Q: What surface of restriction endonuclease subunit S does this nanobody cover?

The target sequence is: MAKINTDSWTAFKLSDIFFMSNTKSIVQKSIIPDSGTIPYVTAQAGNNGILTYIDCPSEWLDSGNCIMIGGKTLTFSYQAVSFCSNDSHNIALYLKDSTKATEPIYLFLIVALRAALSQKYSWGDSISMKRIKSESFYLPTTKSGSPDWEYMNLYMKKVLASAKDHLDCLLPVSI

The starting nanobody is: DVQLVESGGGLVQPGGSLRLSCAASESITNGDIMAWYRQGPGEQRELVAVIINEDTTYYADSVKGRFTISRDNAKNMVYLLMSNLRPEDTAVYYCNRYNGEPWGQGTQVTVSS

Modelled complex:
Amino acid sequence: MAKINTDSWTAFKLSDIFFMSNTKSIVQKSIIPDSGTIPYVTAQAGNNGILTYIDCPSEWLDSGNCIMIGGKTLTFSYQAVSFCSNDSHNIALYLKDSTKATEPIYLFLIVALRAALSQKYSWGDSISMKRIKSESFYLPTTKSGSPDWEYMNLYMKKVLASAKDHLDCLLPVSI
Amino acid sequence: DVQLVESGGGLVQPGGSLRLSCAASESITNGDIMAWYRQGPGEQRELVAVIINEDTTYYADSVKGRFTISRDNAKNMVYLLMSNLRPEDTAVYYCNRYNGEPWGQGTQVTVSS
């Protein structure tokens, strides 16, 4: 796995990089587990925060292709598709530059966000919209001072390609 | 593909107001982030306003405090209320899903004395 070079990284405000929205709050008692294809996300650790898949009214949806932060759980997940969220303390982050809004870039951003936030938000001190709007994180930076999106994309594509090759090598040959 | 039809543009004096409408050919839900863009003569299309669900909005600095984006999902409509218009707001205005294609024809707004 390639070693990350941070020599050219600078700090960027989250509010300059992302549009941010608290998600809807659909309590677990209101849903029917295993009723459909819509991810019901609780921001739990594991399974990309997804508890079950449901059928639900479209009015309950939050837009996919985002980073979801479990504000109380301090978890970070990439939500590829529209989803139903259990708690309005969860925060969805959408890249302001939609041309960069791809899975490799979002996965890189999750790693950078964990590095910036996991030590600031400790036991009993959850992430809120008000707090996150003033936060910054370090990103690879171009000579002109903008985020180096091409570097992030290429790095993560290499990481993902390596992970896929490893899985393919491990898949058993069935009869 | 969603087809989007923009309307409500026109000629208005500086300081005036206009309300743009966007009709979508398919259902718009809270799972859809909607936006208004504009393109001035010889310029690239730029993002003007974004609405995430019904309550969360963002605006370009150049229009903040003057423009208001809203949506009516039941009618498949998105709106842009423009107040205190300036000559630099002259552009073709487009509605789209955030990061969406294709684009409609847009609606021309001209702010001139």

A: It covers strand residues Phe19, Met20, Ser21, Tyr94 and Leu95, loop residues Lys24, Ser63 and Lys96, and helical Ser58, Glu59 and Ser98. Nanobody numbering is sequential, not an antibody scheme. All structures and binding effects here are computed, not measured. Each design is compared with the template, the best design so far.

Q: Does Y58E, in the binder's CDR2, cost us any binding?

A: No, predicted binding holds, and the template stays. Like tyrosine, glutamate packs against target Phe19. It trades a hydrogen bond to the target's Met20 backbone for a salt bridge with Lys96, which may compensate.

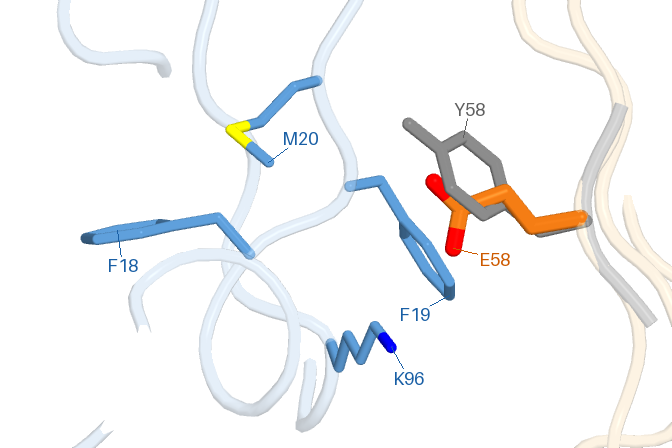
Y58E near target Phe19, Met20 and Lys96, with the old side chain gray, the new one orange and target residues blue. Each close-up shows one of several predicted models, with close polar atoms joined by dashes; some don't hold up in repeat predictions, and the text doesn't count them.

Q: Would T56V, also in CDR2, make the binder better?

A: Probably not; predicted binding looks unchanged, so Thr56 stays. Valine has threonine's shape without its hydroxyl, and keeps the packing on target Ser21 but not the hydrogen bond. That bond seems dispensable here, perhaps because binder Asn53 gains one to target Asp62.

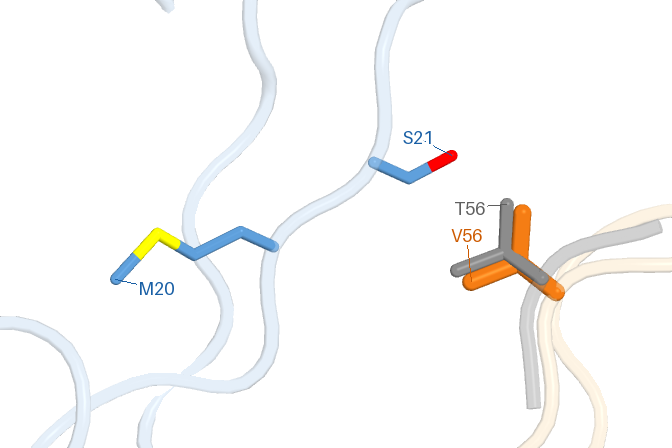
T56V beside target Met20 and Ser21.

Q: Should N30V/G31I/Y58H be avoided?

A: Yes, predicted binding drops. In CDR1, Val30 rests against target Glu59 but loses asparagine's hydrogen bond to that backbone and its contact with Lys24. Ile31 keeps the backbone bond to target Ser63 and adds packing on Leu61, while His58 preserves tyrosine's contacts. Position 30 is a plausible culprit, but no mutation is isolated.

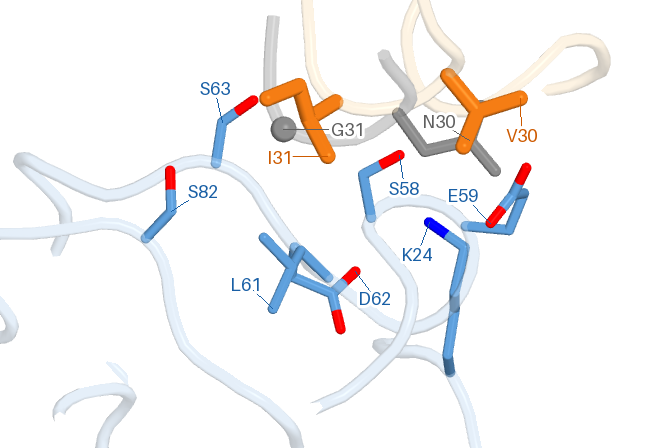
N30V and G31I near target Lys24, Glu59, Leu61 and Ser63.

Q: Does N53Q, in CDR2, impair binding?

A: No, it improves predicted binding and becomes the template. Asparagine hydrogen-bonds to target Ser21, whereas the longer glutamine lies against Lys24 and bonds to Asp62. Binder Asn30 also gains packing on target Glu59. The extra reach seems to suit this polar patch.

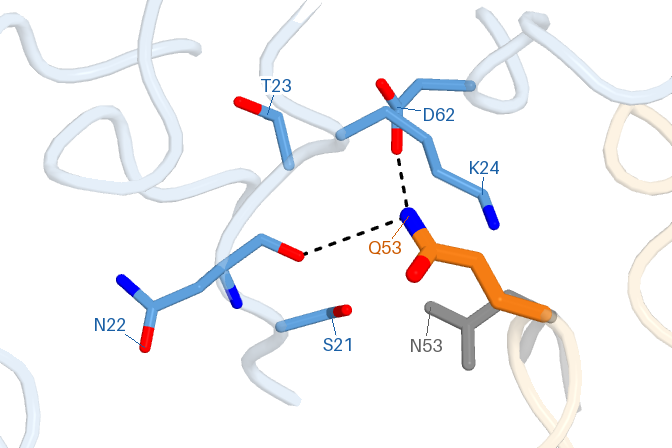
N53Q among target Ser21, Lys24 and Asp62.

Q: Claim: the N30R design and the template bind about equally. True or false?

A: False; the variant is predicted to bind worse. Arginine still touches target Glu59, but loses the backbone hydrogen bond and forms no salt bridge despite the opposite charges. CDR2 loosens too, losing binder Glu54's salt bridge to target Lys24 and some packing on Met20 and Ser21.

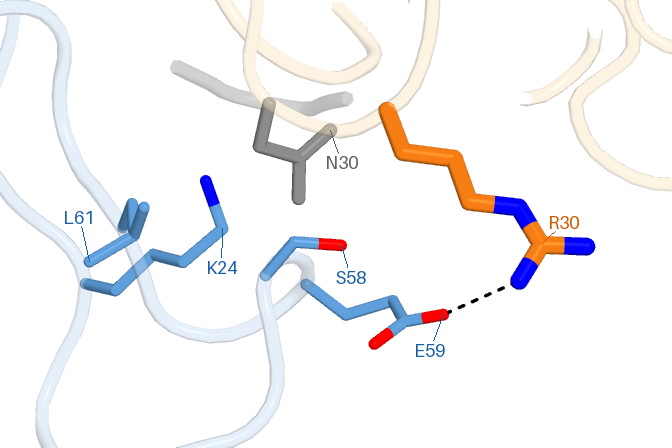
N30R near target Lys24 and Glu59.

Q: Does N30H improve binding, or is it a liability?

A: It's a predicted liability. Histidine leans on target Lys24 and gives up both the packing and the backbone bond at Glu59. Every replacement of Asn30 so far loses that bond, suggesting that the small amide fits particularly well.

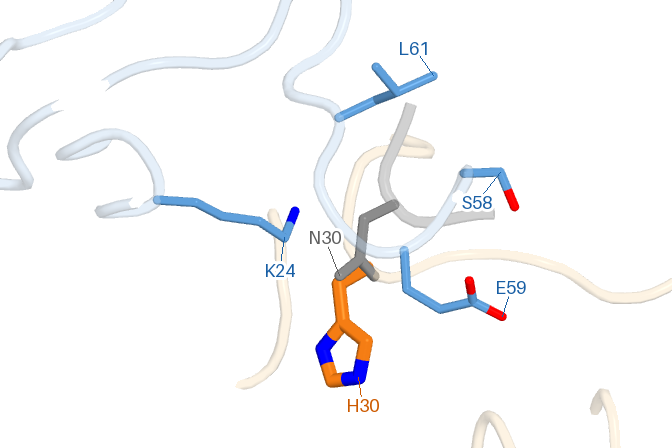
N30H near target Lys24 and Glu59.

Q: Does Y98D, in CDR3, cost us anything?

A: Yes, the predicted loss is large. Tyrosine packs against target Phe19, Lys96 and Ser98 and hydrogen-bonds to the Leu95 and Lys96 backbone. With aspartate, no reliable binding arrangement emerges. A short, charged side chain probably cannot fill that space.

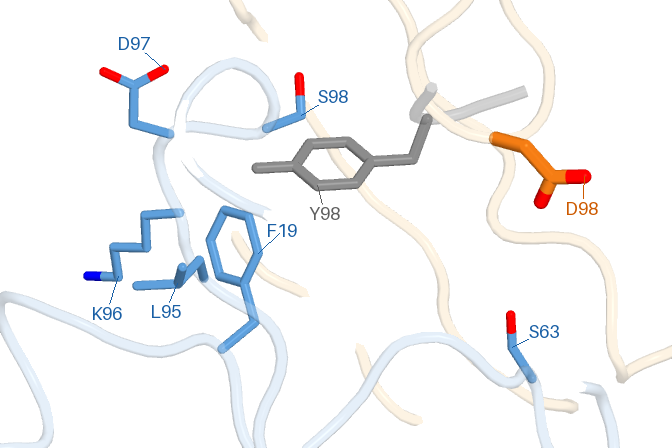
Y98D laid onto the template's pose, near target Phe19, Leu95, Lys96 and Ser98.

Q: Would Q53N/E54S/T56S make the binder better?

A: Probably not; the prediction is about level, so the template stands. Asn53 returns from target Lys24 and Asp62 to Ser21, and Ser54 loses glutamate's salt bridge to Lys24. Ser56 adds a hydrogen bond to target Ser21, and binder Asn30 regains contact with Lys24, so gains may offset losses.

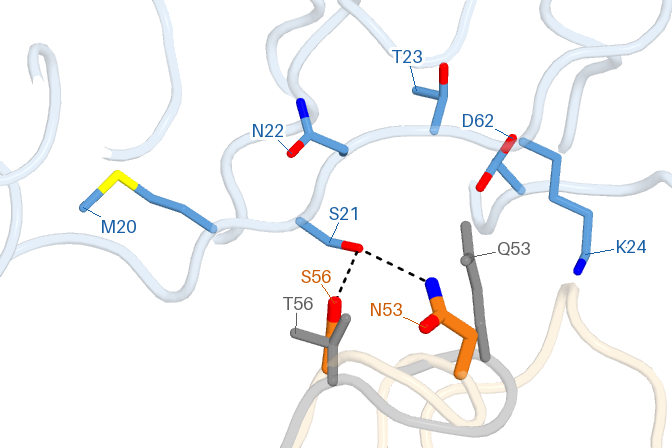
Q53N and T56S near target Ser21, Lys24 and Asp62.

Q: Should Q53N/T57R/Y98R be avoided?

A: No, it boosts predicted binding, and all of it enters the template. Arg98 keeps tyrosine's packing on target Phe19 and its bonds to the Leu95 and Lys96 backbone, and its own backbone bonds to Ser98. Arginine's long stem and flat, hydrogen-donating tip plausibly suit this site. Binder Asn53 and Thr56 both bond to target Ser21 again, while position 57 has no lasting contact before or after. The credit cannot be divided.

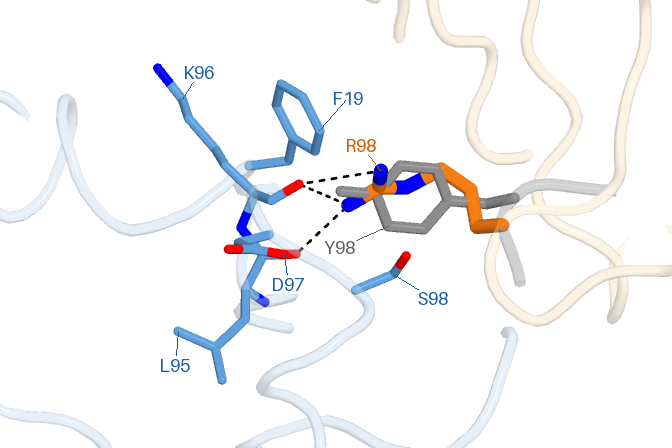
Y98R near target Phe19, Leu95, Lys96 and Ser98.

Q: Does I33R/Y58F/R98K impair binding?

A: Yes, severely in the prediction. The binder shifts, losing contacts with target Ser21, Ser58 and Glu59. In CDR1, Arg33 abandons isoleucine's packing on target Ser63 and Tyr94 for the Leu95 backbone and Ser98. Phe58 keeps its packing but has no hydroxyl for the target's Met20 backbone. Lys98 loses arginine's contacts and only grazes target Ser98, hinting that positive charge is not enough, though the mutations are confounded.

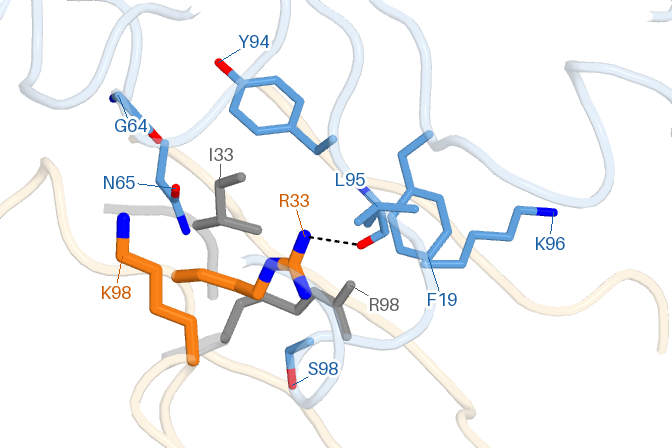
I33R and R98K near target Phe19, Tyr94, Leu95, Lys96 and Ser98.

Q: Claim: the R98I design and the template bind about equally. True or false?

A: False; predicted binding is far worse. Isoleucine only brushes target Ser98, losing Phe19 and the Leu95 and Lys96 backbone bonds. Binder Asn99 gains packing on target Ser98, apparently little compensation. Position 98 seems to need both reach and a hydrogen-bond donor.

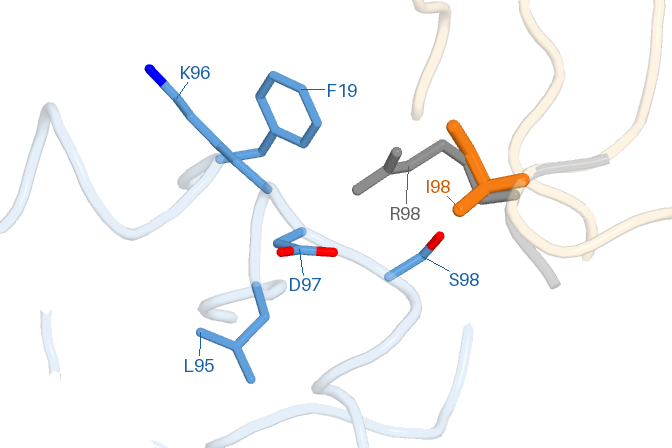
R98I near target Phe19, Leu95, Lys96 and Ser98.

Q: Does T29H/V50I/N99Y improve binding, or is it a liability?

A: It improves predicted binding and becomes the template. His29 in CDR1 and Ile50 in CDR2 keep their predecessors' packing on target Ser58 and Phe19, respectively. In CDR3, Asn99 hardly reaches the target, whereas Tyr99 hydrogen-bonds to Asn65 and lies against Ser98 and Ala101. Binder Arg98 loses its backbone bond to target Ser98. The tyrosine's added coverage is a likely contributor, but it is not tested alone.

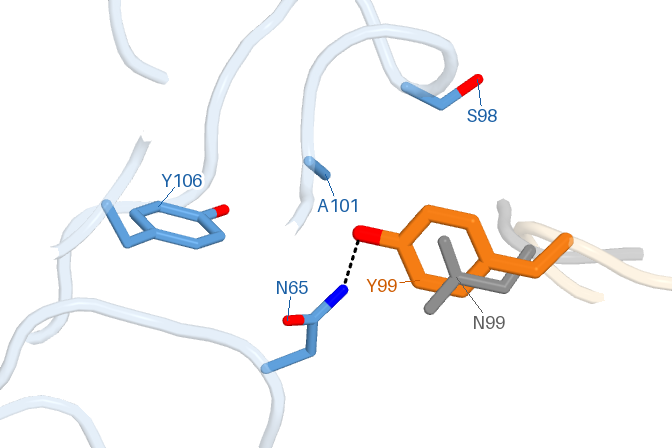
N99Y near target Asn65, Ser98 and Ala101.

Q: Does E54S cost us any binding?

A: No, predicted binding holds, and Glu54 stays. Its salt bridge to target Lys24 becomes a hydrogen bond from serine, and other binder residues pick up contacts with target Phe19, Leu61 and Asp62. The charge pair appears optional.

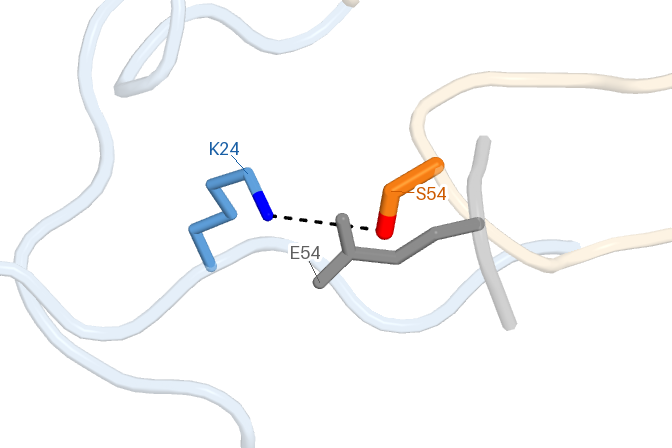
E54S beside target Lys24.

Q: Would T56L make the binder better?

A: Probably not; predicted binding looks far worse. Leucine packs on target Ser21 without threonine's hydrogen bond, and binder Asn53 switches from Ser21 to Asp62. Valine also lacked the hydroxyl yet was neutral on an earlier template, so leucine's size or shape may be the trouble.

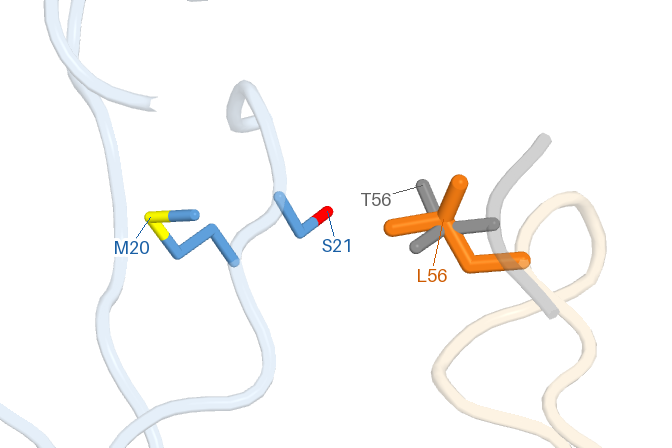
T56L beside target Met20 and Ser21.

Q: Should I33L/T56I/Y58F be avoided?

A: Yes, predicted binding drops sharply, and the binder cannot be placed with confidence. The mutations reshape the side chain against target Ser63 and Tyr94 and remove the hydroxyls that bond to Ser21 and Met20. They look conservative, and without dependable contacts the cause remains unclear.

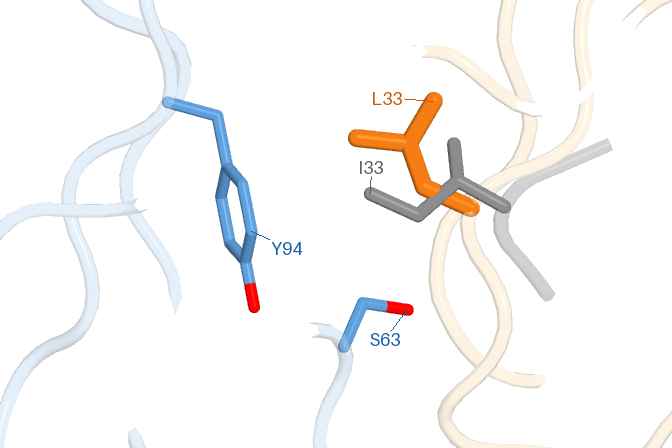
I33L near target Ser63 and Tyr94.

Q: Does N30I/I33S/I50Y impair binding?

A: Yes, the predicted damage is large, again with no trustworthy placement. Ile30 lacks the amide that bonds to target Glu59, Ser33 offers less to pack against Tyr94, and Tyr50 may crowd Phe19. Any of these could contribute.

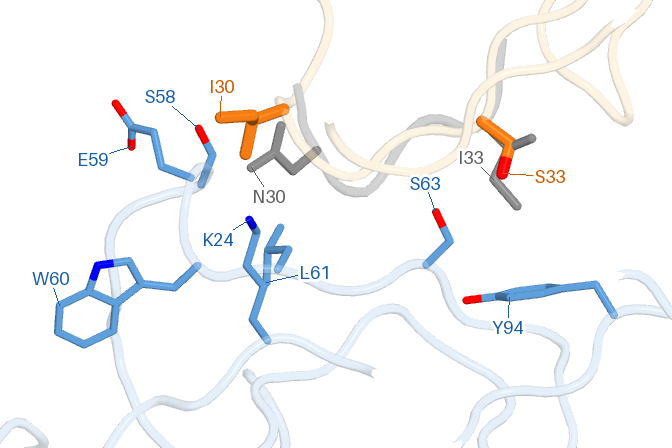
N30I and I33S laid onto the template's pose, near target Lys24, Glu59, Ser63 and Tyr94.

Q: Which design comes out best?

A: The one carrying T29H/V50I/T57R/Y98R/N99Y relative to the start, with Asn53 restored. It is predicted to bind far better than the starting nanobody, with a confidently modelled interface.

Its sequence is: DVQLVESGGGLVQPGGSLRLSCAASESIHNGDIMAWYRQGPGEQRELVAIIINEDTRYYADSVKGRFTISRDNAKNMVYLLMSNLRPEDTAVYYCNRRYGEPWGQGTQVTVSS

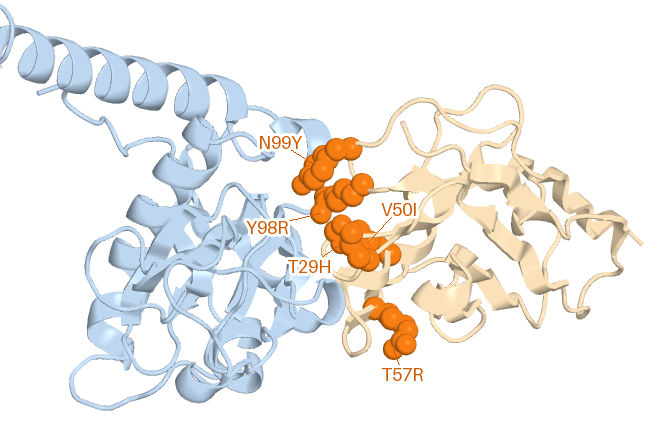
The final complex, with the target pale blue, the binder pale orange and side chains that differ from the start as orange spheres.

Q: What does this target want from a binder?

A: The predictions favor a long hydrogen-bond donor at binder position 98, arginine or tyrosine, that packs on target Phe19 and reaches the Leu95 and Lys96 backbone. Binder Leu47, Ile50 and Tyr58 also cover Phe19, although glutamate is tolerated at 58. Tyr99 extends the interface to target Asn65 and Ala101, with support only in combination.

In CDR1, they favor Asn30 for the target's Glu59 backbone and Ile33 against Ser63 and Tyr94, though Ile33 is only ever replaced alongside other mutations. In CDR2, they favor an amide at 53 and a compact residue at 56 beside target Ser21, while 54 accepts glutamate or serine. They argue against aspartate or isoleucine at 98, arginine or histidine at 30, and leucine at 56.